The target is female-specific histamine-binding protein 2, a tick protein that captures histamine. The site considered here is a surface of β-strands bordered by loops and a short piece of helix.

Target sequence: MKLLILSLALVLALSQVKGNQPDWADEAANGAHQDAWKSLKADVENVYYMVKATYKNDPVWGNDFTCVGVMANDVNEDEKSIQAEFLFMNNADTNMQFATEKVTAVKMYGYNRENAFRYETEDGQVFTDVIAYSDDNCDVIYVPGTDGNEEGYELWTTDYDNIPANCLNKFNEYAVGRETRDVFTSACLE

The starting design is a 93-residue minibinder that meets this site with its N-terminal segment, including its first strand, and with its second helix.

Starting sequence: DRYIRLFRNDDGDLALEVAFESGGKPRPYVLPFLPEEELENLDSDDVDDFFDEAEDRLRRLADDSDTDKDVVEAIFAALRLLRKMVRPALRKR

The two are predicted to dock like this:
């Protein structure tokens, strides 16, 4: 009979623990698509909609959040920060809610150029999310889940009805094996 | 706490409620009204007029009260975002 089913699986899992950063966190290979400050400044002129996510709950947007949109203002070039305004819905209230957060471009995973967003809430909580892949009009964002939040991926676009193929392909690639859901759809704006 | 609520009033017209902490109660702004029969045929000018009037009334109310300026600015920013979402959605129907 099989006697080493769990032991073999455990050995394989332990050999994979070395290095906790995602494979796409390679500045030489992917850095051209991971410029956080450029991405934040793009929000100043455009609304970005979270069209897909792999997780359901967020400390700011609440449980089972949907219909998340963002726009930035108040660019501070010296700090590499903007003021982000969010609209969102969740299961606690059928009304559209809003939140304002300061968002700063920062470095993660030993990068030489800023590849991540640090969010600061009104009550002083700090969250850091990482660009997995960014292009014109779309972003794939990784949420590490190390700040009391859920780990997962988000897909953001400027056009929720026409998701750019390059960002969609990267989202699907990086989110492989995860359950995905639609977040912002045309139903949000009836 | 703080929210934005679009709703139908007793006549079926579209109205806006914006809530923030001031004396423990939300302060609804029911302005401007979009008649129910026009809701199927909204254009971008109608949306702009609705939000312009809502902002004008919010500004006057903020001037007449001791509402925290940071709260007022957050509400204006949220209204700007909502307007920018709604205007293009009219073209996608």
């Amino acid at each position: 009979m099989k006697l080493l089913i769990l032991s073999l699986a455990l050995v394989l899992a332990l050999s994979q623990v070395k290095g906790n950063q995602p494979d796409w966190a390679d500045e030489a290979a992917n850095g051209a698509h991971q410029d956080a400050w450029k991405s934040l400044k793009a929000d100043v002129e455009n609304v970005y909609y979270m069209v897909k996510a792999t997780y359901k709950n967020d400390p700011v947007w609440g449980n089972d959040f949907t219909c998340v949109g963002v726009m930035a203002n108040d660019v501070n070039e010296d700090e590499k920060s903007i003021q982000a305004e969010f609209l969102f819905m969740n299961n606690a209230d059928t009304n559209m809610q809003f939140a304002t957060e300061k968002v700063t471009a920062v470095k993660m995973y030993g990068y030489n150029r800023e590849n991540a967003f640090r969010y600061e809430t009104e009550d002083g909580q700090v969250f850091t999310d990482v660009i997995a892949y960014s292009d014109d009009n779309c972003d794939v964002i990784y949420v590490p889940g190390t700040d009391g939040n859920e780990e997962g991926y988000e897909l953001w676009t400027t056009d929720y009805d026409n998701i750019p193929a390059n960002c969609l392909n990267k989202f699907n690639e990086y989110a492989v094996g995860r359950e995905t859901r639609d977040v912002f759809t045309s139903a949000c704006l009836e | 706490d703080r929210y934005i609520r679009l709703f139908r009033n007793d006549d079926g017209d579209l109205a806006l409620e914006v809530a923030f902490e001031s004396g423990g109660k939300p302060r609804p702004y029911v302005l401007p009204f979009l008649p129910e029969e026009e809701l199927e045929n909204l254009d971008s000018d109608d949306v702009d007029d609705f939000f312009d009037e809502a902002e004008d009334r919010l500004r006057r109310l903020a001037d007449d009260s001791d509402t925290d300026k940071d709260v007022v600015e957050a509400i204006f920013a949220a209204l700007r975002l909502l307007r920018k979402m709604v205007r293009p959605a009219l073209r996608k129907r």

Every structure and binding effect described here is predicted by computation, not measured. Each step makes one or more mutations in the best design so far and is compared with that design.

What happens when p.Leu81Phe puts an aromatic ring in the binder's second helix?

The variant is expected to be a weaker binder, so the starting design stays. Leu81 nestles among the target's Val47, Val70, Met71, Glu85, Phe86 and Leu87. Phenylalanine keeps these neighbours and reaches Gly69, but the binder's Leu82 loses the target's Leu87, and its Met85 loses Gly69. The ring seems to gain its place at the expense of nearby side chains.

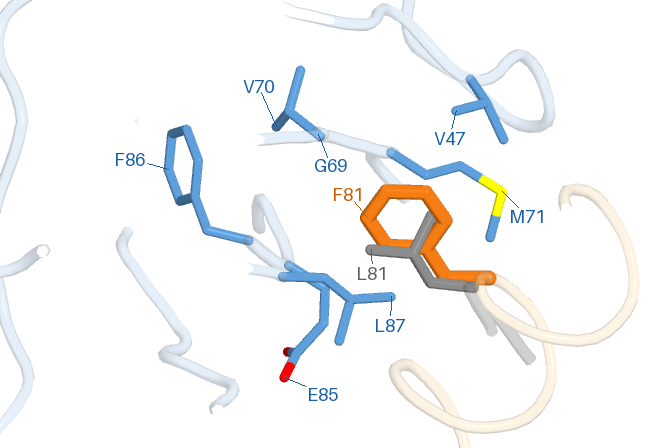
Binder mutation p.Leu81Phe near target residues Val47, Gly69, Met71 and Leu87, with the old side chain gray, the new one orange and the target's residues blue. In every panel, a dashed line is a polar contact in that particular model; the text follows the consensus of the predictions, so the two can differ.

How does the binder fare with p.Arg5Leu in the first strand and p.Ala78Tyr in the second helix?

The modelled interface deteriorates sharply, and the pair is dropped. Arg5 normally rests against the target's Asn95, and Ala78 against its Glu85 and Phe98; the variant has no reliable bound arrangement. Tyrosine may be too large for the alanine's space, but the two effects cannot be separated.

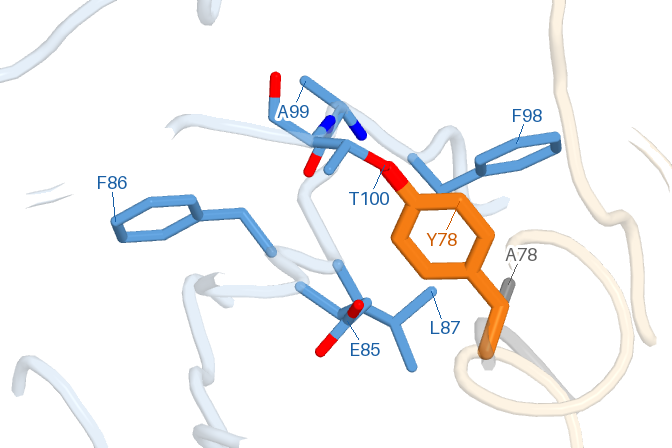
Binder mutation p.Ala78Tyr with target residues Glu85, Leu87, Phe98 and Thr100.

What does p.Ala74Met, one helical turn before Ala78, do?

It is predicted to be harmless, but brings no advantage and is not kept. Alanine touches the target's Phe98, whereas methionine extends to Thr100 and Glu122. The longer chain apparently trades one contact for others of similar worth.

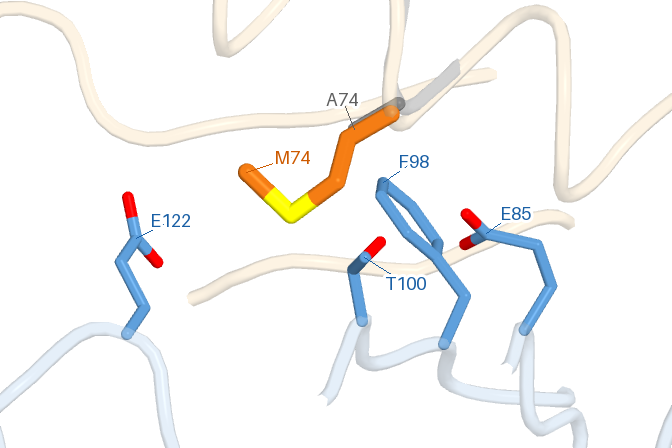
Binder mutation p.Ala74Met with target residues Glu85, Phe98, Thr100 and Glu122.

What follows from combining p.Tyr3Leu in the first strand with p.Met85Tyr in the second helix?

This variant is expected to be a much weaker binder and is set aside. Tyr3 originally lies against the target's Asn95, while Met85 fits among its Val47, Tyr49, Gly69, Leu87, Phe184 and Leu189. After the change, no placement of the binder can be trusted. A rigid ring may suit that largely hydrophobic patch less than flexible methionine, though losing Tyr3 could also account for the result.

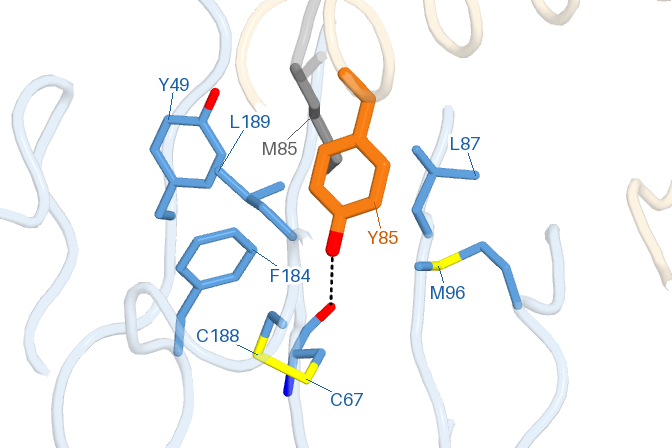
Binder mutation p.Met85Tyr with target residues Tyr49, Leu87, Phe184 and Leu189.

How does the second helix respond to p.Leu82Tyr?

The modelled interaction gets stronger, and this becomes the best design so far. Leucine touches only the target's Leu87; tyrosine keeps that contact and also reaches Met96. The ring probably covers more hydrophobic surface, enough to outweigh the loss of a salt bridge between the binder's Lys92 and the target's Asp159.

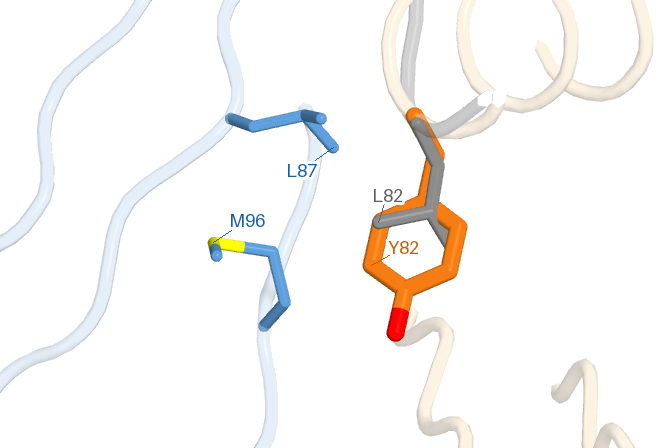
Binder mutation p.Leu82Tyr with target residues Leu87 and Met96.

With Tyr82 in place, what is the effect of p.Ala74Arg plus p.Leu81Phe?

Together they are expected to reduce affinity, and neither is retained. Ala74 only grazes the target in this design, while arginine lies against Thr100 and forms a salt bridge with Glu122. Phe81 again adds the target's Gly69, but the binder's Lys84 loses both its salt bridge to Glu45 and its contact with Met71. Crowding by the ring would fit the first step, although arginine's share is unknown.

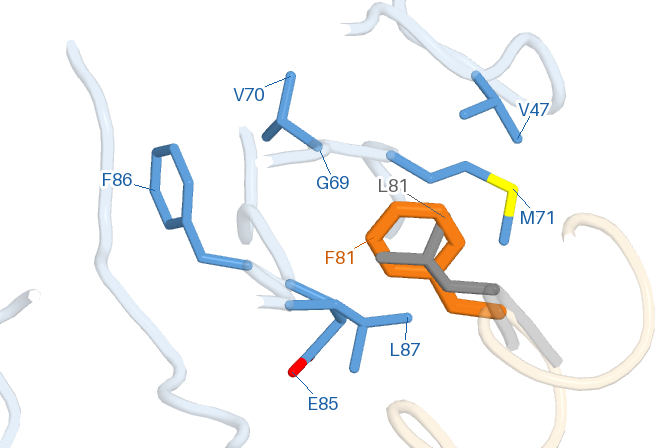
Binder mutation p.Leu81Phe with target residues Val47, Gly69, Met71 and Glu85.

What comes of p.Ile4Leu in the first strand together with p.Leu81Val?

The pair is predicted to be helpful, and both mutations are carried forward. Like isoleucine, Leu4 makes a backbone hydrogen bond to the target's Met96 and leans on Phe98. Val81 still meets the target's Val47, Met71, Glu85 and Leu87 but no longer Val70 or Phe86, and the binder's Arg2 loses its salt bridge to Glu122. The contacts alone do not explain the gain. A smaller side chain may let the helix sit more comfortably, but either mutation could be responsible.

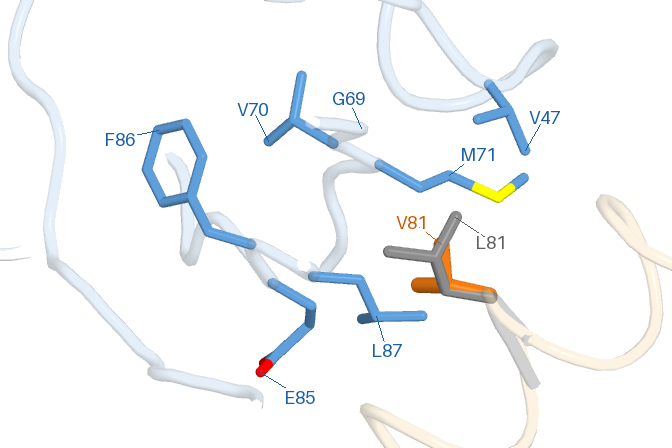
Binder mutation p.Leu81Val with target residues Val47, Met71, Glu85 and Leu87.

What if the second helix now receives p.Val81Phe and p.Ala89Phe?

The modelled interaction gets much weaker, so Val81 and Ala89 remain. Valine's contacts around the target's Met71 and Leu87, and alanine's with Leu189, give way to an uncertain binding arrangement. Every variant with Phe81 has fared worse, which suggests limited room there; the ring at position 89 may compound the problem.

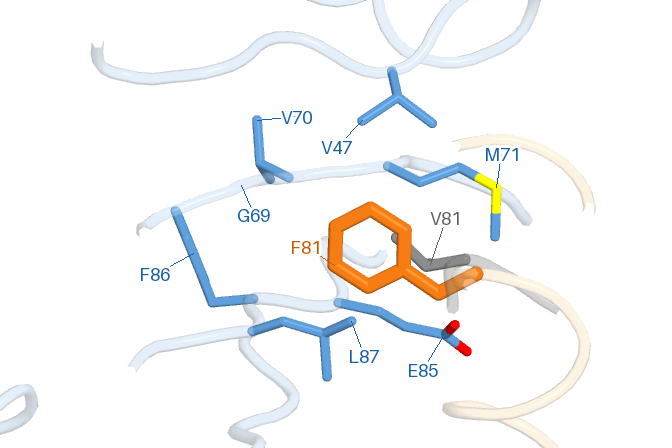
Binder mutation p.Val81Phe with target residues Val47, Met71, Glu85 and Leu87.

What does the neighbouring mutation p.Arg80Tyr do on its own?

It is predicted to be very harmful and is discarded. Arg80 lies along the target's Met71 and donates a hydrogen bond to the backbone of Ala72. With tyrosine, the binder finds no convincing position. A stiff, neutral ring probably cannot match arginine's flexible reach and charged tip at this partly acidic edge of the site.

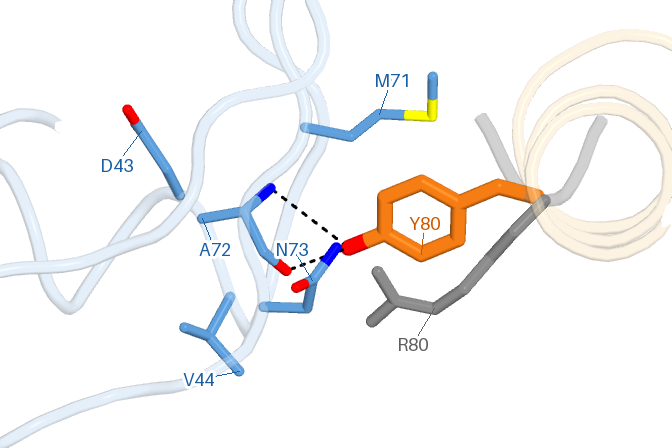
Binder mutation p.Arg80Tyr with target residues Asp43, Val44, Met71, Ala72 and Asn73.

Where do p.Tyr3Met and p.Val81Asp lead?

They are expected to reduce affinity greatly, and both are rejected. Beforehand, Tyr3 touches the target's Asn95 and Val81 sits among Val47, Met71, Glu85 and Leu87; afterwards, no dependable complex emerges. Aspartate would put a negative charge among hydrophobic side chains and beside a glutamate, a plausible penalty. However, this step also removes Tyr3, so the cause is not isolated.

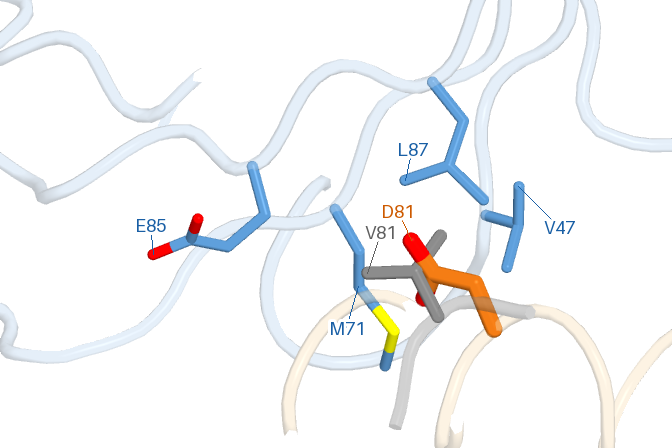
Binder mutation p.Val81Asp, overlaid on the earlier design's pose, with target residues Val47, Met71, Glu85 and Leu87.

How does the first strand take p.Arg5Trp?

The modelled interface deteriorates, and arginine stays. Both side chains rest on the target's Asn95, so the contacts offer no clear explanation. Arginine may simply suit this polar loop better than a bulky ring does.

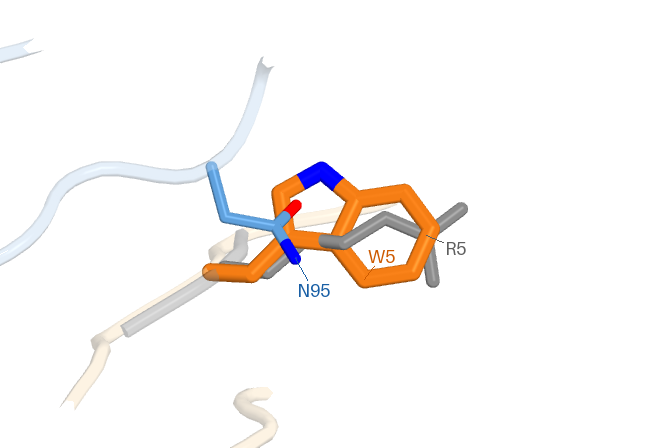
Binder mutation p.Arg5Trp with target residue Asn95.

What about p.Phe33Ser in the binder's third strand and p.Pro35Ser in the loop after it?

The modelled interaction is essentially unchanged, and the pair is not adopted. Neither position makes a lasting contact with the target before or after, which probably explains why such different chemistry matters so little.

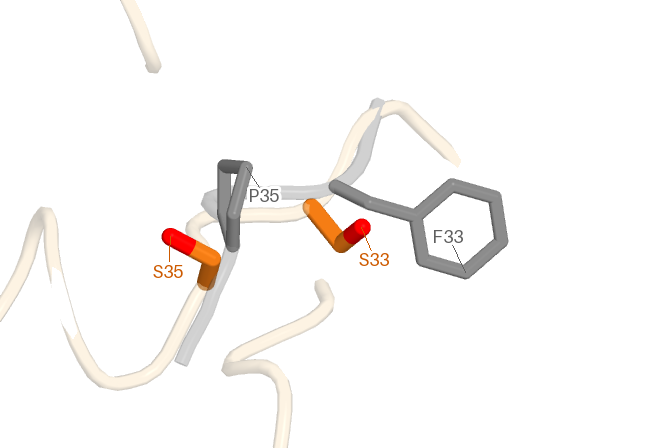
Binder mutations p.Phe33Ser and p.Pro35Ser, with no target residue close enough to be drawn.

What results from the adjacent helix mutations p.Ala74Ser and p.Ile75Val?

They are expected to enhance affinity, and this variant becomes the best design so far. Ala74 merely brushes the target's Phe98 and Thr100, whereas serine forms hydrogen bonds with Glu85 and Thr100. Val75 settles against Phe98, which isoleucine hardly reaches in the preceding design. Elsewhere, the binder's Arg2 regains its salt bridge with Glu122, Tyr3 gains Gln97, and Ala78 meets Glu85. A short hydroxyl-bearing side chain and a trimmer neighbour may allow a closer fit, but the credit belongs to the pair.

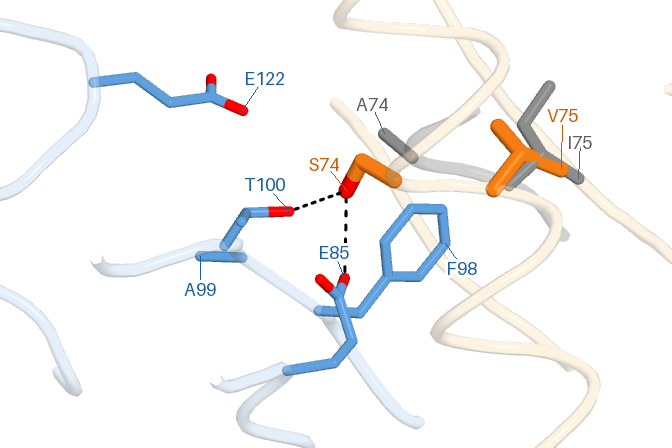
Binder mutations p.Ala74Ser and p.Ile75Val with target residues Glu85, Phe98, Thr100 and Glu122.

What happens near the binder's N-terminus with p.Arg2Lys and p.Arg5Lys?

The result is expected to be a weaker binder, so both arginines are retained. Lys2 preserves the contact with the target's Phe98 and the salt bridge with Glu122, and Lys5 still touches Asn95. These unchanged contacts leave the loss unexplained. Arginine's broad, flat tip may offer more than charge at one or both positions.

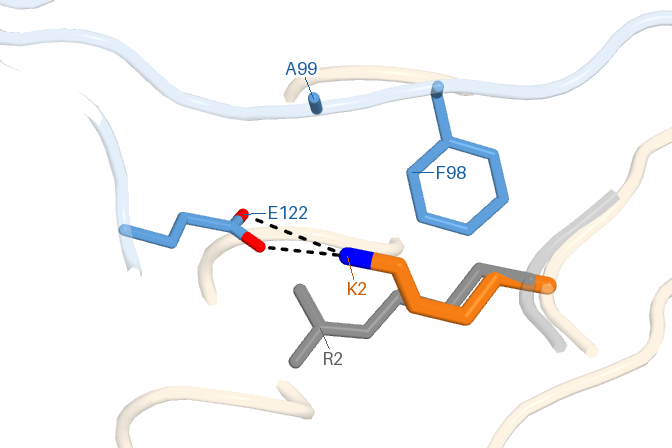
Binder mutation p.Arg2Lys with target residues Phe98, Ala99 and Glu122.

What is the effect of p.Tyr3Asn alone?

The modelled interaction gets far weaker, and tyrosine is kept. Tyr3 lies across the target's Asn95 and Gln97, but asparagine holds no stable contact, and the binder shifts. The backbone hydrogen bond to the target's Met96 passes from the binder's Leu4 to Leu6, which also meets Phe98. Arg5 gains a salt bridge with Asp93, while Arg2 loses Phe98 and Glu122. The tyrosine ring probably holds the strand in register, consistent with the poor results of the pairs that put leucine or methionine here.

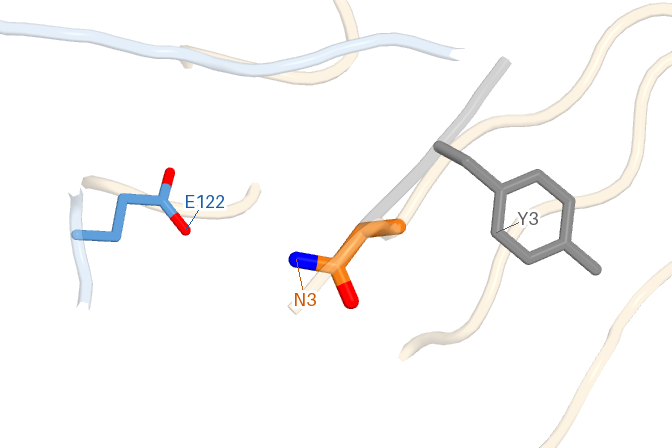
Binder mutation p.Tyr3Asn, with the two designs superimposed and target residue Glu122 drawn.

What does reversing the charge of the binder's first side chain with p.Asp1Lys do?

It is predicted to be neutral and is not carried forward. Neither aspartate nor lysine engages the target consistently, so the charge of this loop residue seems to matter little.

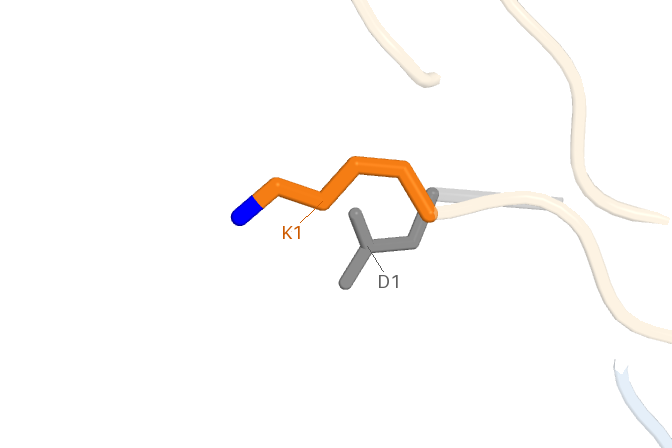
Binder mutation p.Asp1Lys, with no target residue near enough to be shown.

The best design overall carries p.Ile4Leu, p.Ala74Ser, p.Ile75Val, p.Leu81Val and p.Leu82Tyr. It is expected to be a much stronger binder than the starting design, and its interface is modelled with confidence.

Final sequence: DRYLRLFRNDDGDLALEVAFESGGKPRPYVLPFLPEEELENLDSDDVDDFFDEAEDRLRRLADDSDTDKDVVESVFAALRVYRKMVRPALRKR

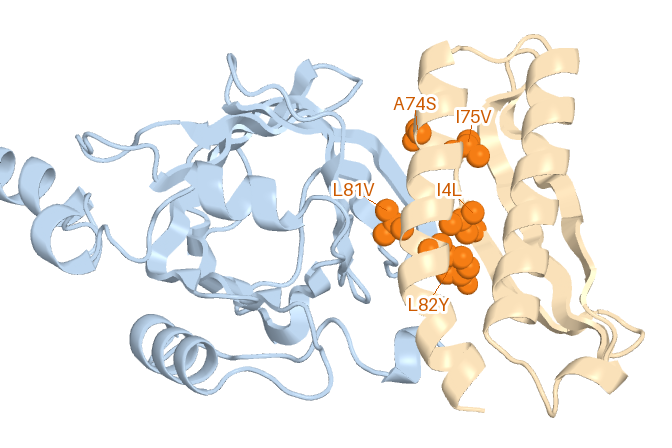
The whole final complex, with the target pale blue, the binder pale orange and the side chains that differ from the start as orange spheres.

For this target, the predictions favor a strand and a helix working together. Along the binder's N-terminal segment, they favor Arg2 paired with the target's Glu122, Tyr3 across Asn95 and Gln97, a hydrophobic residue at position 4 against Phe98 with its backbone bonded to Met96, and Arg5 beside Asn95.

On the helix, they favor Ser74 for hydrogen bonds to the target's Glu85 and Thr100, together with compact Val75 and Ala78 against Phe98. Val81 and flexible Met85 cover the hydrophobic patch around the target's Val47 and Leu87, Tyr82 extends to Met96, and Ala89 touches Leu189. Positively charged Arg80 and Lys84 both pair with the target's Glu45.

The predictions argue against replacing the binder's Tyr3, putting tyrosine at 80, phenylalanine at 81 or tryptophan at 5, and exchanging both N-terminal arginines for lysine. Rings at 78, 85 and 89 and a negative charge at 81 also look unfavorable, though each was tested only alongside another mutation.